The starting design is a 93-residue minibinder that wraps around an Fe2OG dioxygenase domain-containing protein from Saccharomycetales.

Target sequence: MYPNRKFYKMIKSLSSTIFFSKDLCQELIKSFESQLKLETTPLIKSKEYAARYNDRASITDAQAADVLWRYIKHILLASTNSCYEGGNGNDKESSNNNEGEDEDDDNDDDADSDADADPDADPDCARIRRIFSSAVGLNPQLRVYRYTQGHHFGAHYDESVTCPIPLKGKKMGKTGWTLLIYLTGGEEFVGGGTIFHPEFHRGKQISDYINVHPSKGMALLHKHGDSCLKHEAEIVRRGVKWVLRSDVVYPI

Starting binder: ELKVNPDQAAEQANLGSGERRRLFRRRRRRRERRMRRFLRSSGGGSRSVLEYARRNMIVIPLNSNDRRKKRNLSASELAGKSILTQIFMQYLL

The binder's N-terminal loop runs between target loops, pairing its Asp7 with target Arg52 and Arg143. Its arginine-rich first helix faces target Glu48, Glu159 and Asp226. After a second helix, a short strand hydrogen-bonds to the backbone of target Leu221, and a third helix covers a hydrophobic patch around target Phe20 and Val67. All structures and binding outcomes here come from computation, not from measurement.

## Variant 1

According to the structural model, the binder swaps N5S, D7W, L50M and M57I leave binding about the same. Trp7 gives up the aspartate's salt bridges but lies against target Gln141, Arg143 and Val161, while Ser5 loses hydrogen bonds to target Tyr157 and Asp158. Added packing, including that of Met50 and Ile57, may offset these losses. The starting design remains the current lead.

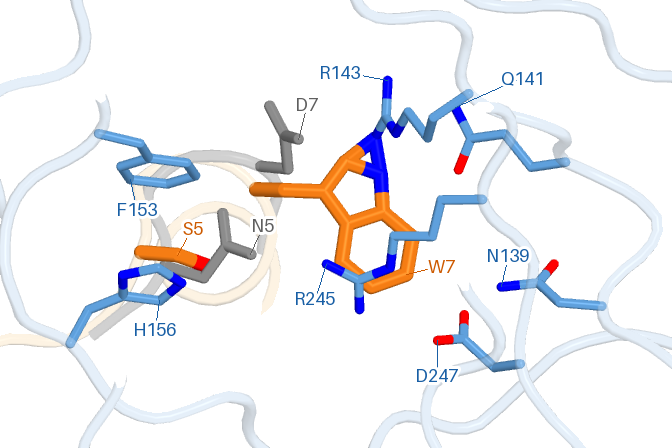
D7W and N5S near target Gln141, Arg143 and His156, with old side chains gray, new ones orange and target residues blue. Here and below, any dashes link polar atoms that lie close in one sampled model; only those that persist from model to model count as bonds in the text.

## Variant 2

R30Q, R31F and S64K are predicted to be a wash. Replacing the two arginines removes their salt bridges to target Asp226 and Glu159, though Phe31 still rests on target Asp226 and Ser227. Those bridges therefore seem dispensable in this combination. Binder Lys64 makes no lasting contact.

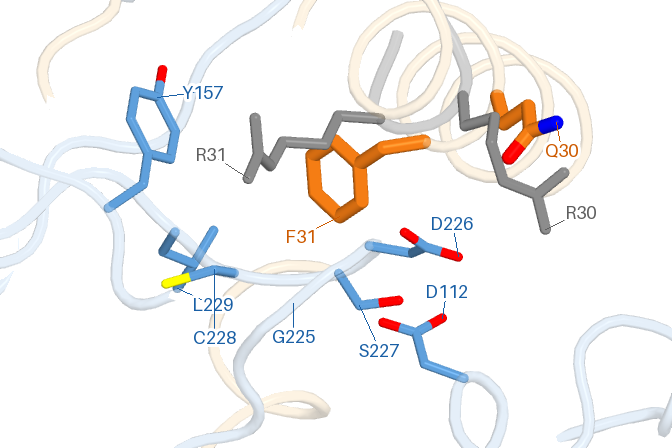
R31F and R30Q beside target Tyr157, Asp226 and Ser227.

## Variant 3

As a result of Q12F, I58V and I87L, predicted affinity is gained. Phe12 settles against target Glu159, which the glutamine only grazes. The smaller Val58 leaves target Phe132 and Trp177 but keeps its backbone bond to Leu221, and Leu87 retains the isoleucine's partners. No single swap can take the credit, and all three carry forward as the current lead.

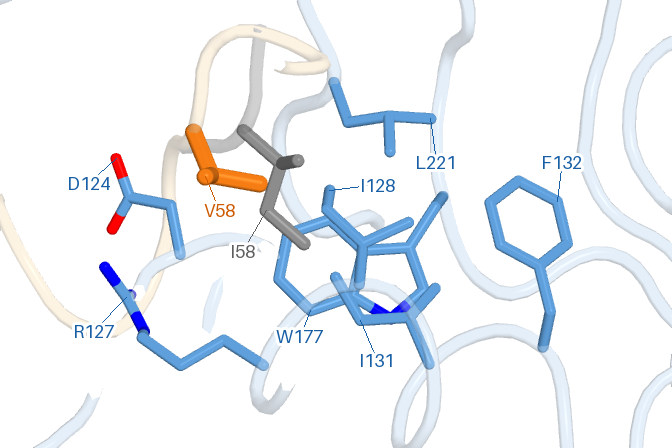
I58V among target Ile128, Phe132, Trp177 and Leu221.

## Variant 4

With K3E, R30P and L92V, the computed outcome is a large decline in binding. The pose shifts, and Glu3 trades the lysine's hold on target Ser46 through Ala50 and Tyr157 for a backbone bond to target Lys45. Charge reversal near target Glu48 may be responsible, but Pro30 could also distort the first helix, and Val92 loses target Leu24.

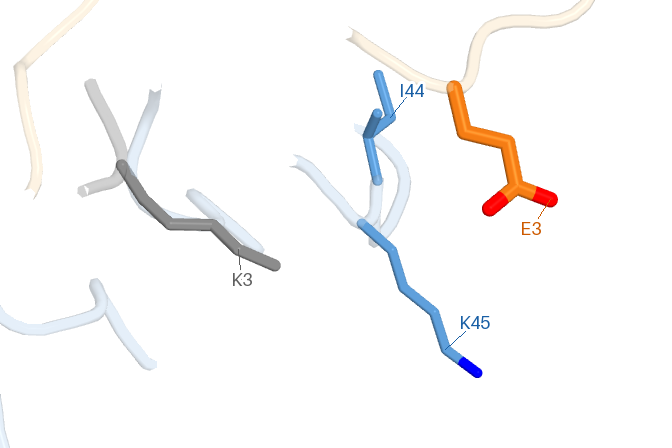
K3E near target Ile44 and Lys45, with the old binder laid onto the new pose.

## Variant 5

The binder bearing D7E, R31W and A53V is predicted to underperform the current lead. Glu7 keeps the salt bridges but loses the hydrogen bond to target Tyr145. Trp31 forfeits polar links to target Glu159 and Gly225, and binder residue 53 moves from target Pro198 and Leu229 to Phe7 and Met10. Any of these could contribute.

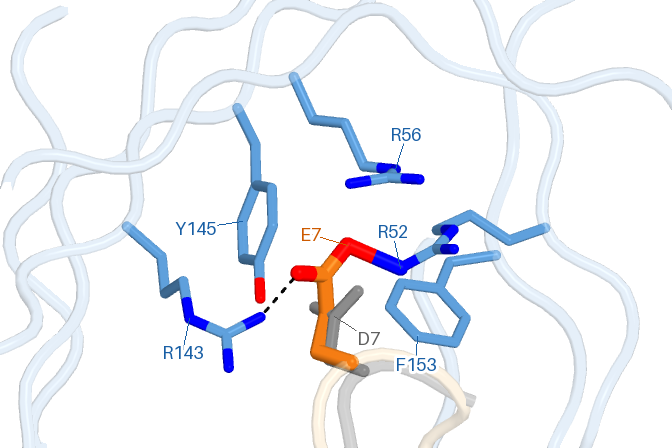
D7E among target Arg52, Arg56, Arg143 and Tyr145.

## Variant 6

In the model, D7V, R20H and P61Q decrease binding, and the pose shifts. Val7 disengages from the target's arginine cluster, and His20 loses the salt bridge to target Glu48. Gln61 leaves target Ile128 for Ser13 and Met218. Removing both charged attachments together plausibly loosens the binder's N-terminal region.

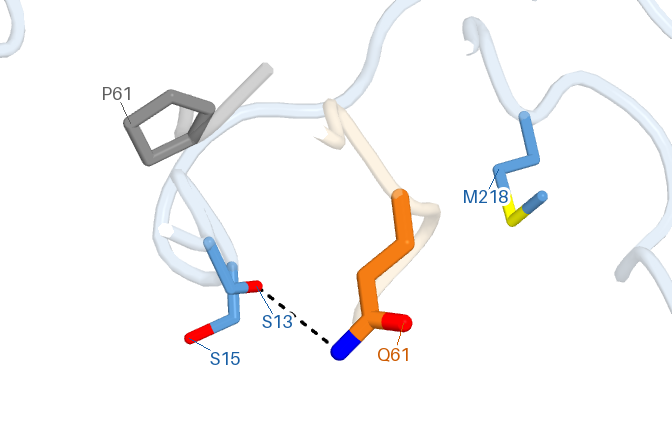
P61Q near target Ser13 and Met218, with the old binder superimposed on the new pose.

## Variant 7

E32H, R34N, V59N and Y91W amount to a probable wash in the prediction. His32 nearly lets go of target His201, while Asn34 and Asn59 hydrogen-bond to the backbones of target Asp226 and Leu14, respectively. Trp91 covers target Asp23, Leu24 and Glu27 as the tyrosine does, suggesting room for a larger ring.

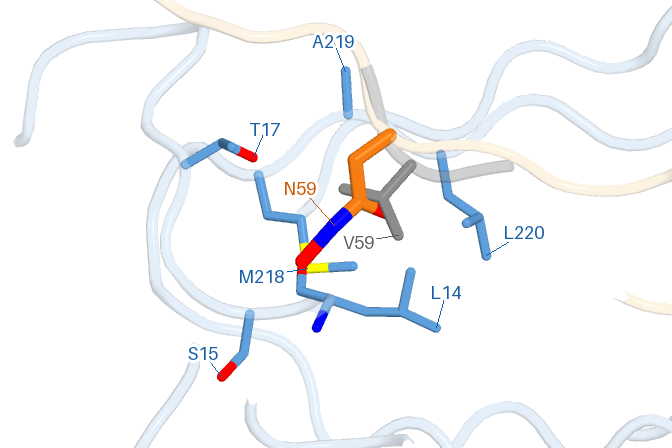
V59N beside target Leu14 and Met218.

## Variant 8

Through R21P, R47L, N56R and V58Q, modelled affinity is lost. Gln58 keeps the backbone pairing and hydrogen-bonds to target Arg127, but puts a polar amide against target Ile128 and Ile131, which may be costly. Pro21 may also strain the first helix. Arg56 preserves its backbone bond to target Lys223, and binder Leu47 stays off the interface.

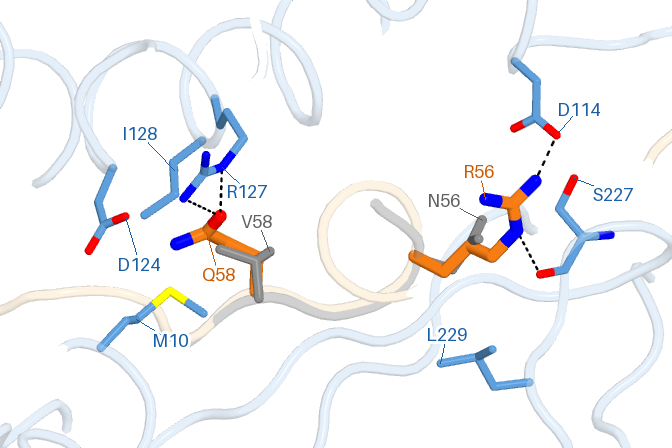
V58Q and N56R near target Arg127, Ile128, Ser227 and Leu229.

## Variant 9

The binder takes S46K, V58W and P61Q, and expected binding is essentially unchanged. Trp58 reaches target Phe132 and Trp177, Lys46 gains a salt bridge to target Asp208, and Gln61 moves from target Ile128 to Met218. A bulky hydrophobic residue seems to fit at binder position 58, though the added contacts bring no net benefit.

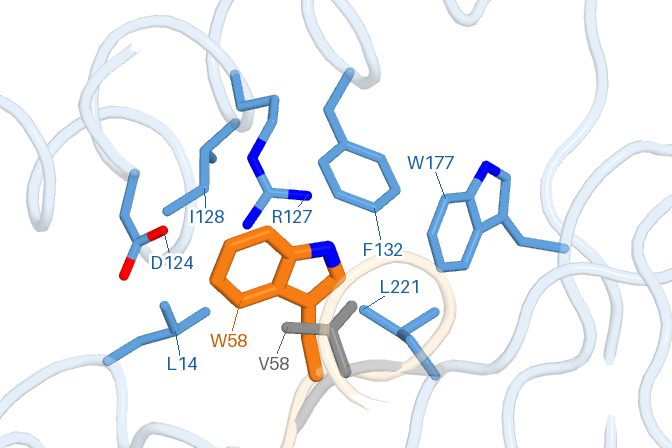
V58W among target Ile128, Phe132, Trp177 and Leu221.

## Variant 10

The variant carrying N5W, M57T and I83L falls behind the current lead in predicted binding. Trp5 leans on target Arg52, Tyr145 and Phe153 but lacks the asparagine's hydrogen bonds, and neighboring binder Lys3 and Val4 lose backbone bonds too. Since serine is tolerated here, bulk may be the problem. Thr57 also loses target Ile210, while Leu83 adds target Ser31.

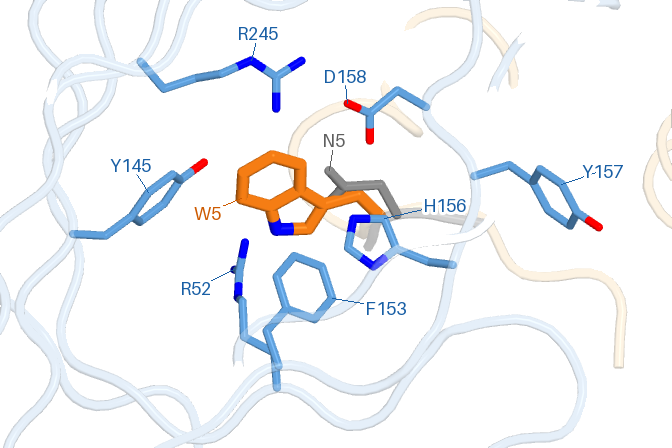
N5W near target Arg52, Tyr145, Phe153 and Tyr157.

## Variant 11

According to the model, R37M, Y52R and Y91F weaken binding. Arg52 abandons the tyrosine's contact with target Leu229 and pairs with target Glu199, while the first helix loses its packing on target Phe200. That rearrangement seems a likelier cause than binder Phe91, which keeps the same partners. Binder position 37 has little contact before or after.

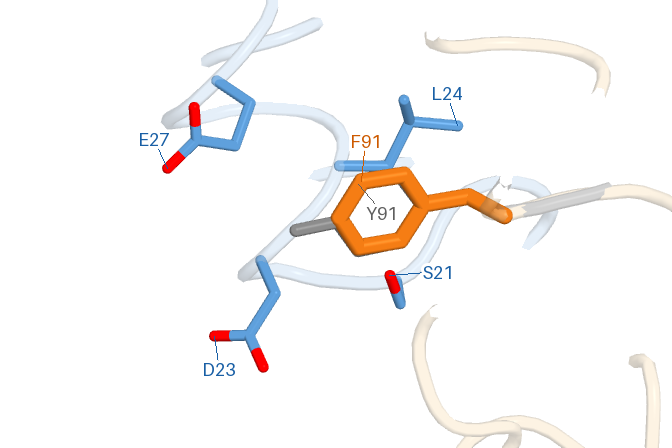
Y91F beside target Asp23, Leu24 and Glu27.

## Variant 12

For F12L, R54W and K81L, the prediction is impaired binding. Trp54 spreads onto target Leu14 and Ile210 but surrenders the salt bridge to target Asp120 and the backbone hydrogen bond to Arg127, possibly a poor exchange. Leu12 still contacts target Glu159, and binder position 81 remains peripheral.

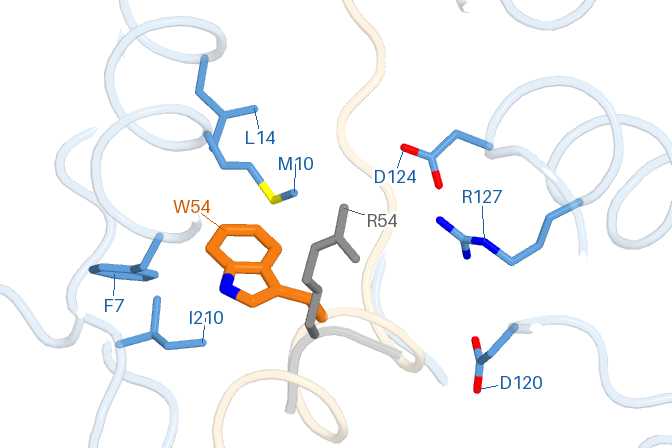
R54W among target Phe7, Met10, Leu14 and Asp120.

## Variant 13

With L2V, S46R and F88L, computed affinity is neither gained nor lost. Leu88 keeps target Phe20, Ala64 and Val67 but no longer reaches Leu28, Leu68 or Leu244. Arg46 forms a salt bridge to target Asp208, which might compensate, and Val2 stays on target Tyr157.

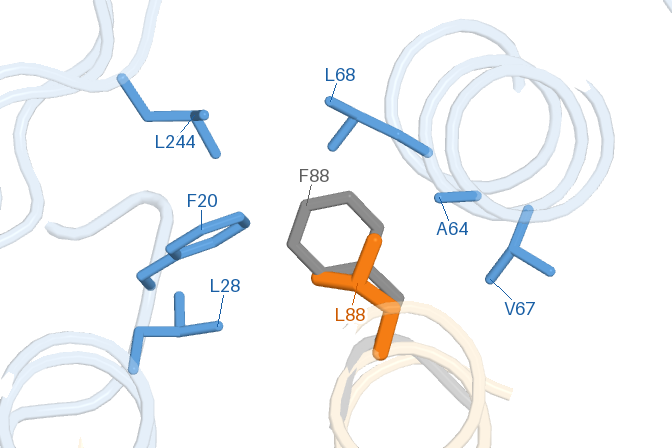
F88L among target Phe20, Leu28, Val67 and Leu68.

## Variant 14

The swaps D7L, R54Y and R67S bring a predicted decline in binding. Leu7 stays in place but cannot pair with the charges of target Arg52, Arg56 and Arg143. Tyr54 hydrogen-bonds to target Asp124 and Arg127 but loses the bridge to Asp120. Binder position 67 makes no stable contact, so the lost charge pairs are plausible causes.

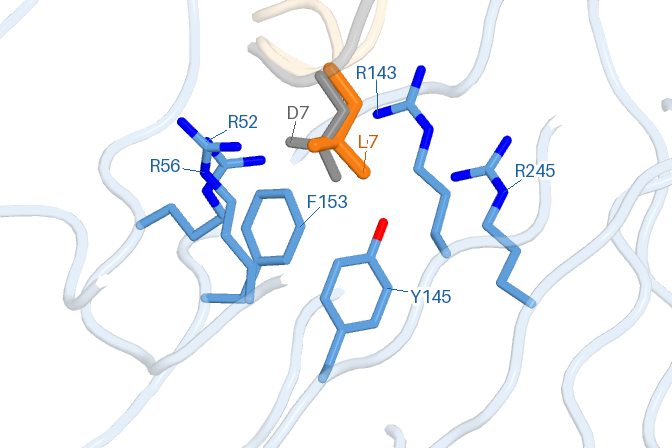
D7L among target Arg52, Arg56, Arg143 and Tyr145.

## Variant 15

The binder bearing E1D, L2V, R34K and L62M outperforms the current lead in the model. Lys34 stays on target Asp226 and adds a hydrogen bond to Ser227, despite approaching the like charge of target Lys223. Val2 keeps target Tyr157, binder Asp1 stays free, and Met62 largely withdraws from target Thr17, Ile18 and Ile75. These contacts do not clearly explain the gain. All four swaps carry forward.

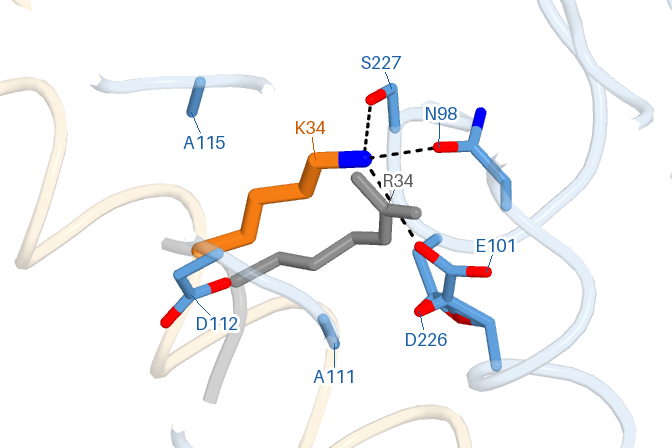
R34K near target Glu101, Asp226 and Ser227.

## Variant 16

As modelled, Q8D, V49T, I60L and L84A leave binding about level. Leu60 exchanges target Ile75 for Ile72, Ile128, Phe132 and Leu221, and Thr49 hydrogen-bonds to target Asp208. Against that, Ala84 loses target Phe32 and Ile59, and Asp8 brings a like charge near target Asp158. The effects may cancel, and the current lead stands.

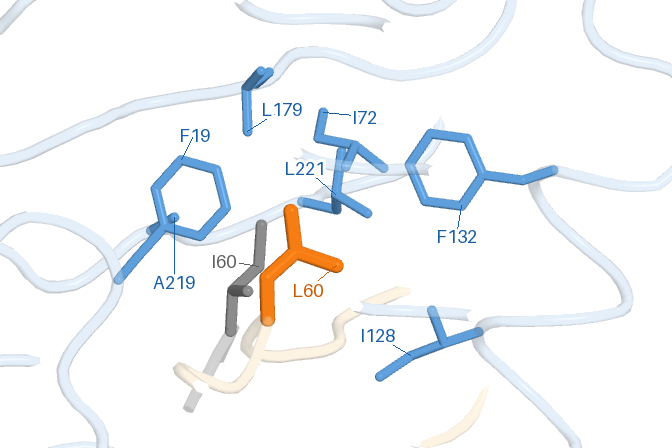
I60L among target Phe19, Ile72, Phe132 and Leu221.

## What the target wants

The best design overall is variant 15, which carries E1D, L2V, Q12F, R34K, I58V, L62M and I87L. It is predicted to bind far better than the start, with a confidently modelled interface.

Final binder: DVKVNPDQAAEFANLGSGERRRLFRRRRRRRERKMRRFLRSSGGGSRSVLEYARRNMVVIPMNSNDRRKKRNLSASELAGKSILTQLFMQYLL

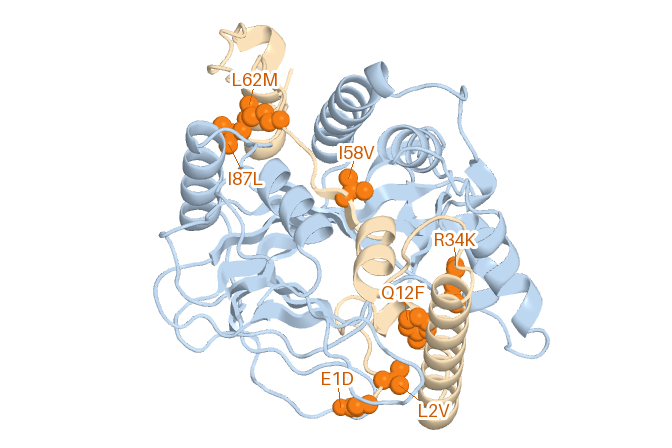
The final complex, with the target pale blue, the binder pale orange and side chains that differ from the start as orange spheres.

Because every variant combines swaps, preferences at single positions are inferences. In the binder's N-terminal loop, the predictions favor Lys3 near target Glu48, a small polar residue at position 5, and Asp7 against the target's arginine cluster. Variants with glutamate, valine or leucine at position 7 all fall behind, and only the tryptophan variant holds level.

In the middle of the binder, they favor Tyr52 on target Leu229 and arginine over an aromatic residue at position 54, near the target's aspartates. Binder positions 56, 58 and 60 supply backbone pairing, with hydrophobic side chains preferred at the latter two. On the third helix, binder Leu84, Leu87, Phe88, Tyr91 and Leu92 cover the hydrophobic patch, although smaller residues at 84 and 88 are tolerated.

The predictions argue against prolines in the first helix, an acid at binder position 3, bulk at position 5 and a polar side chain at position 58.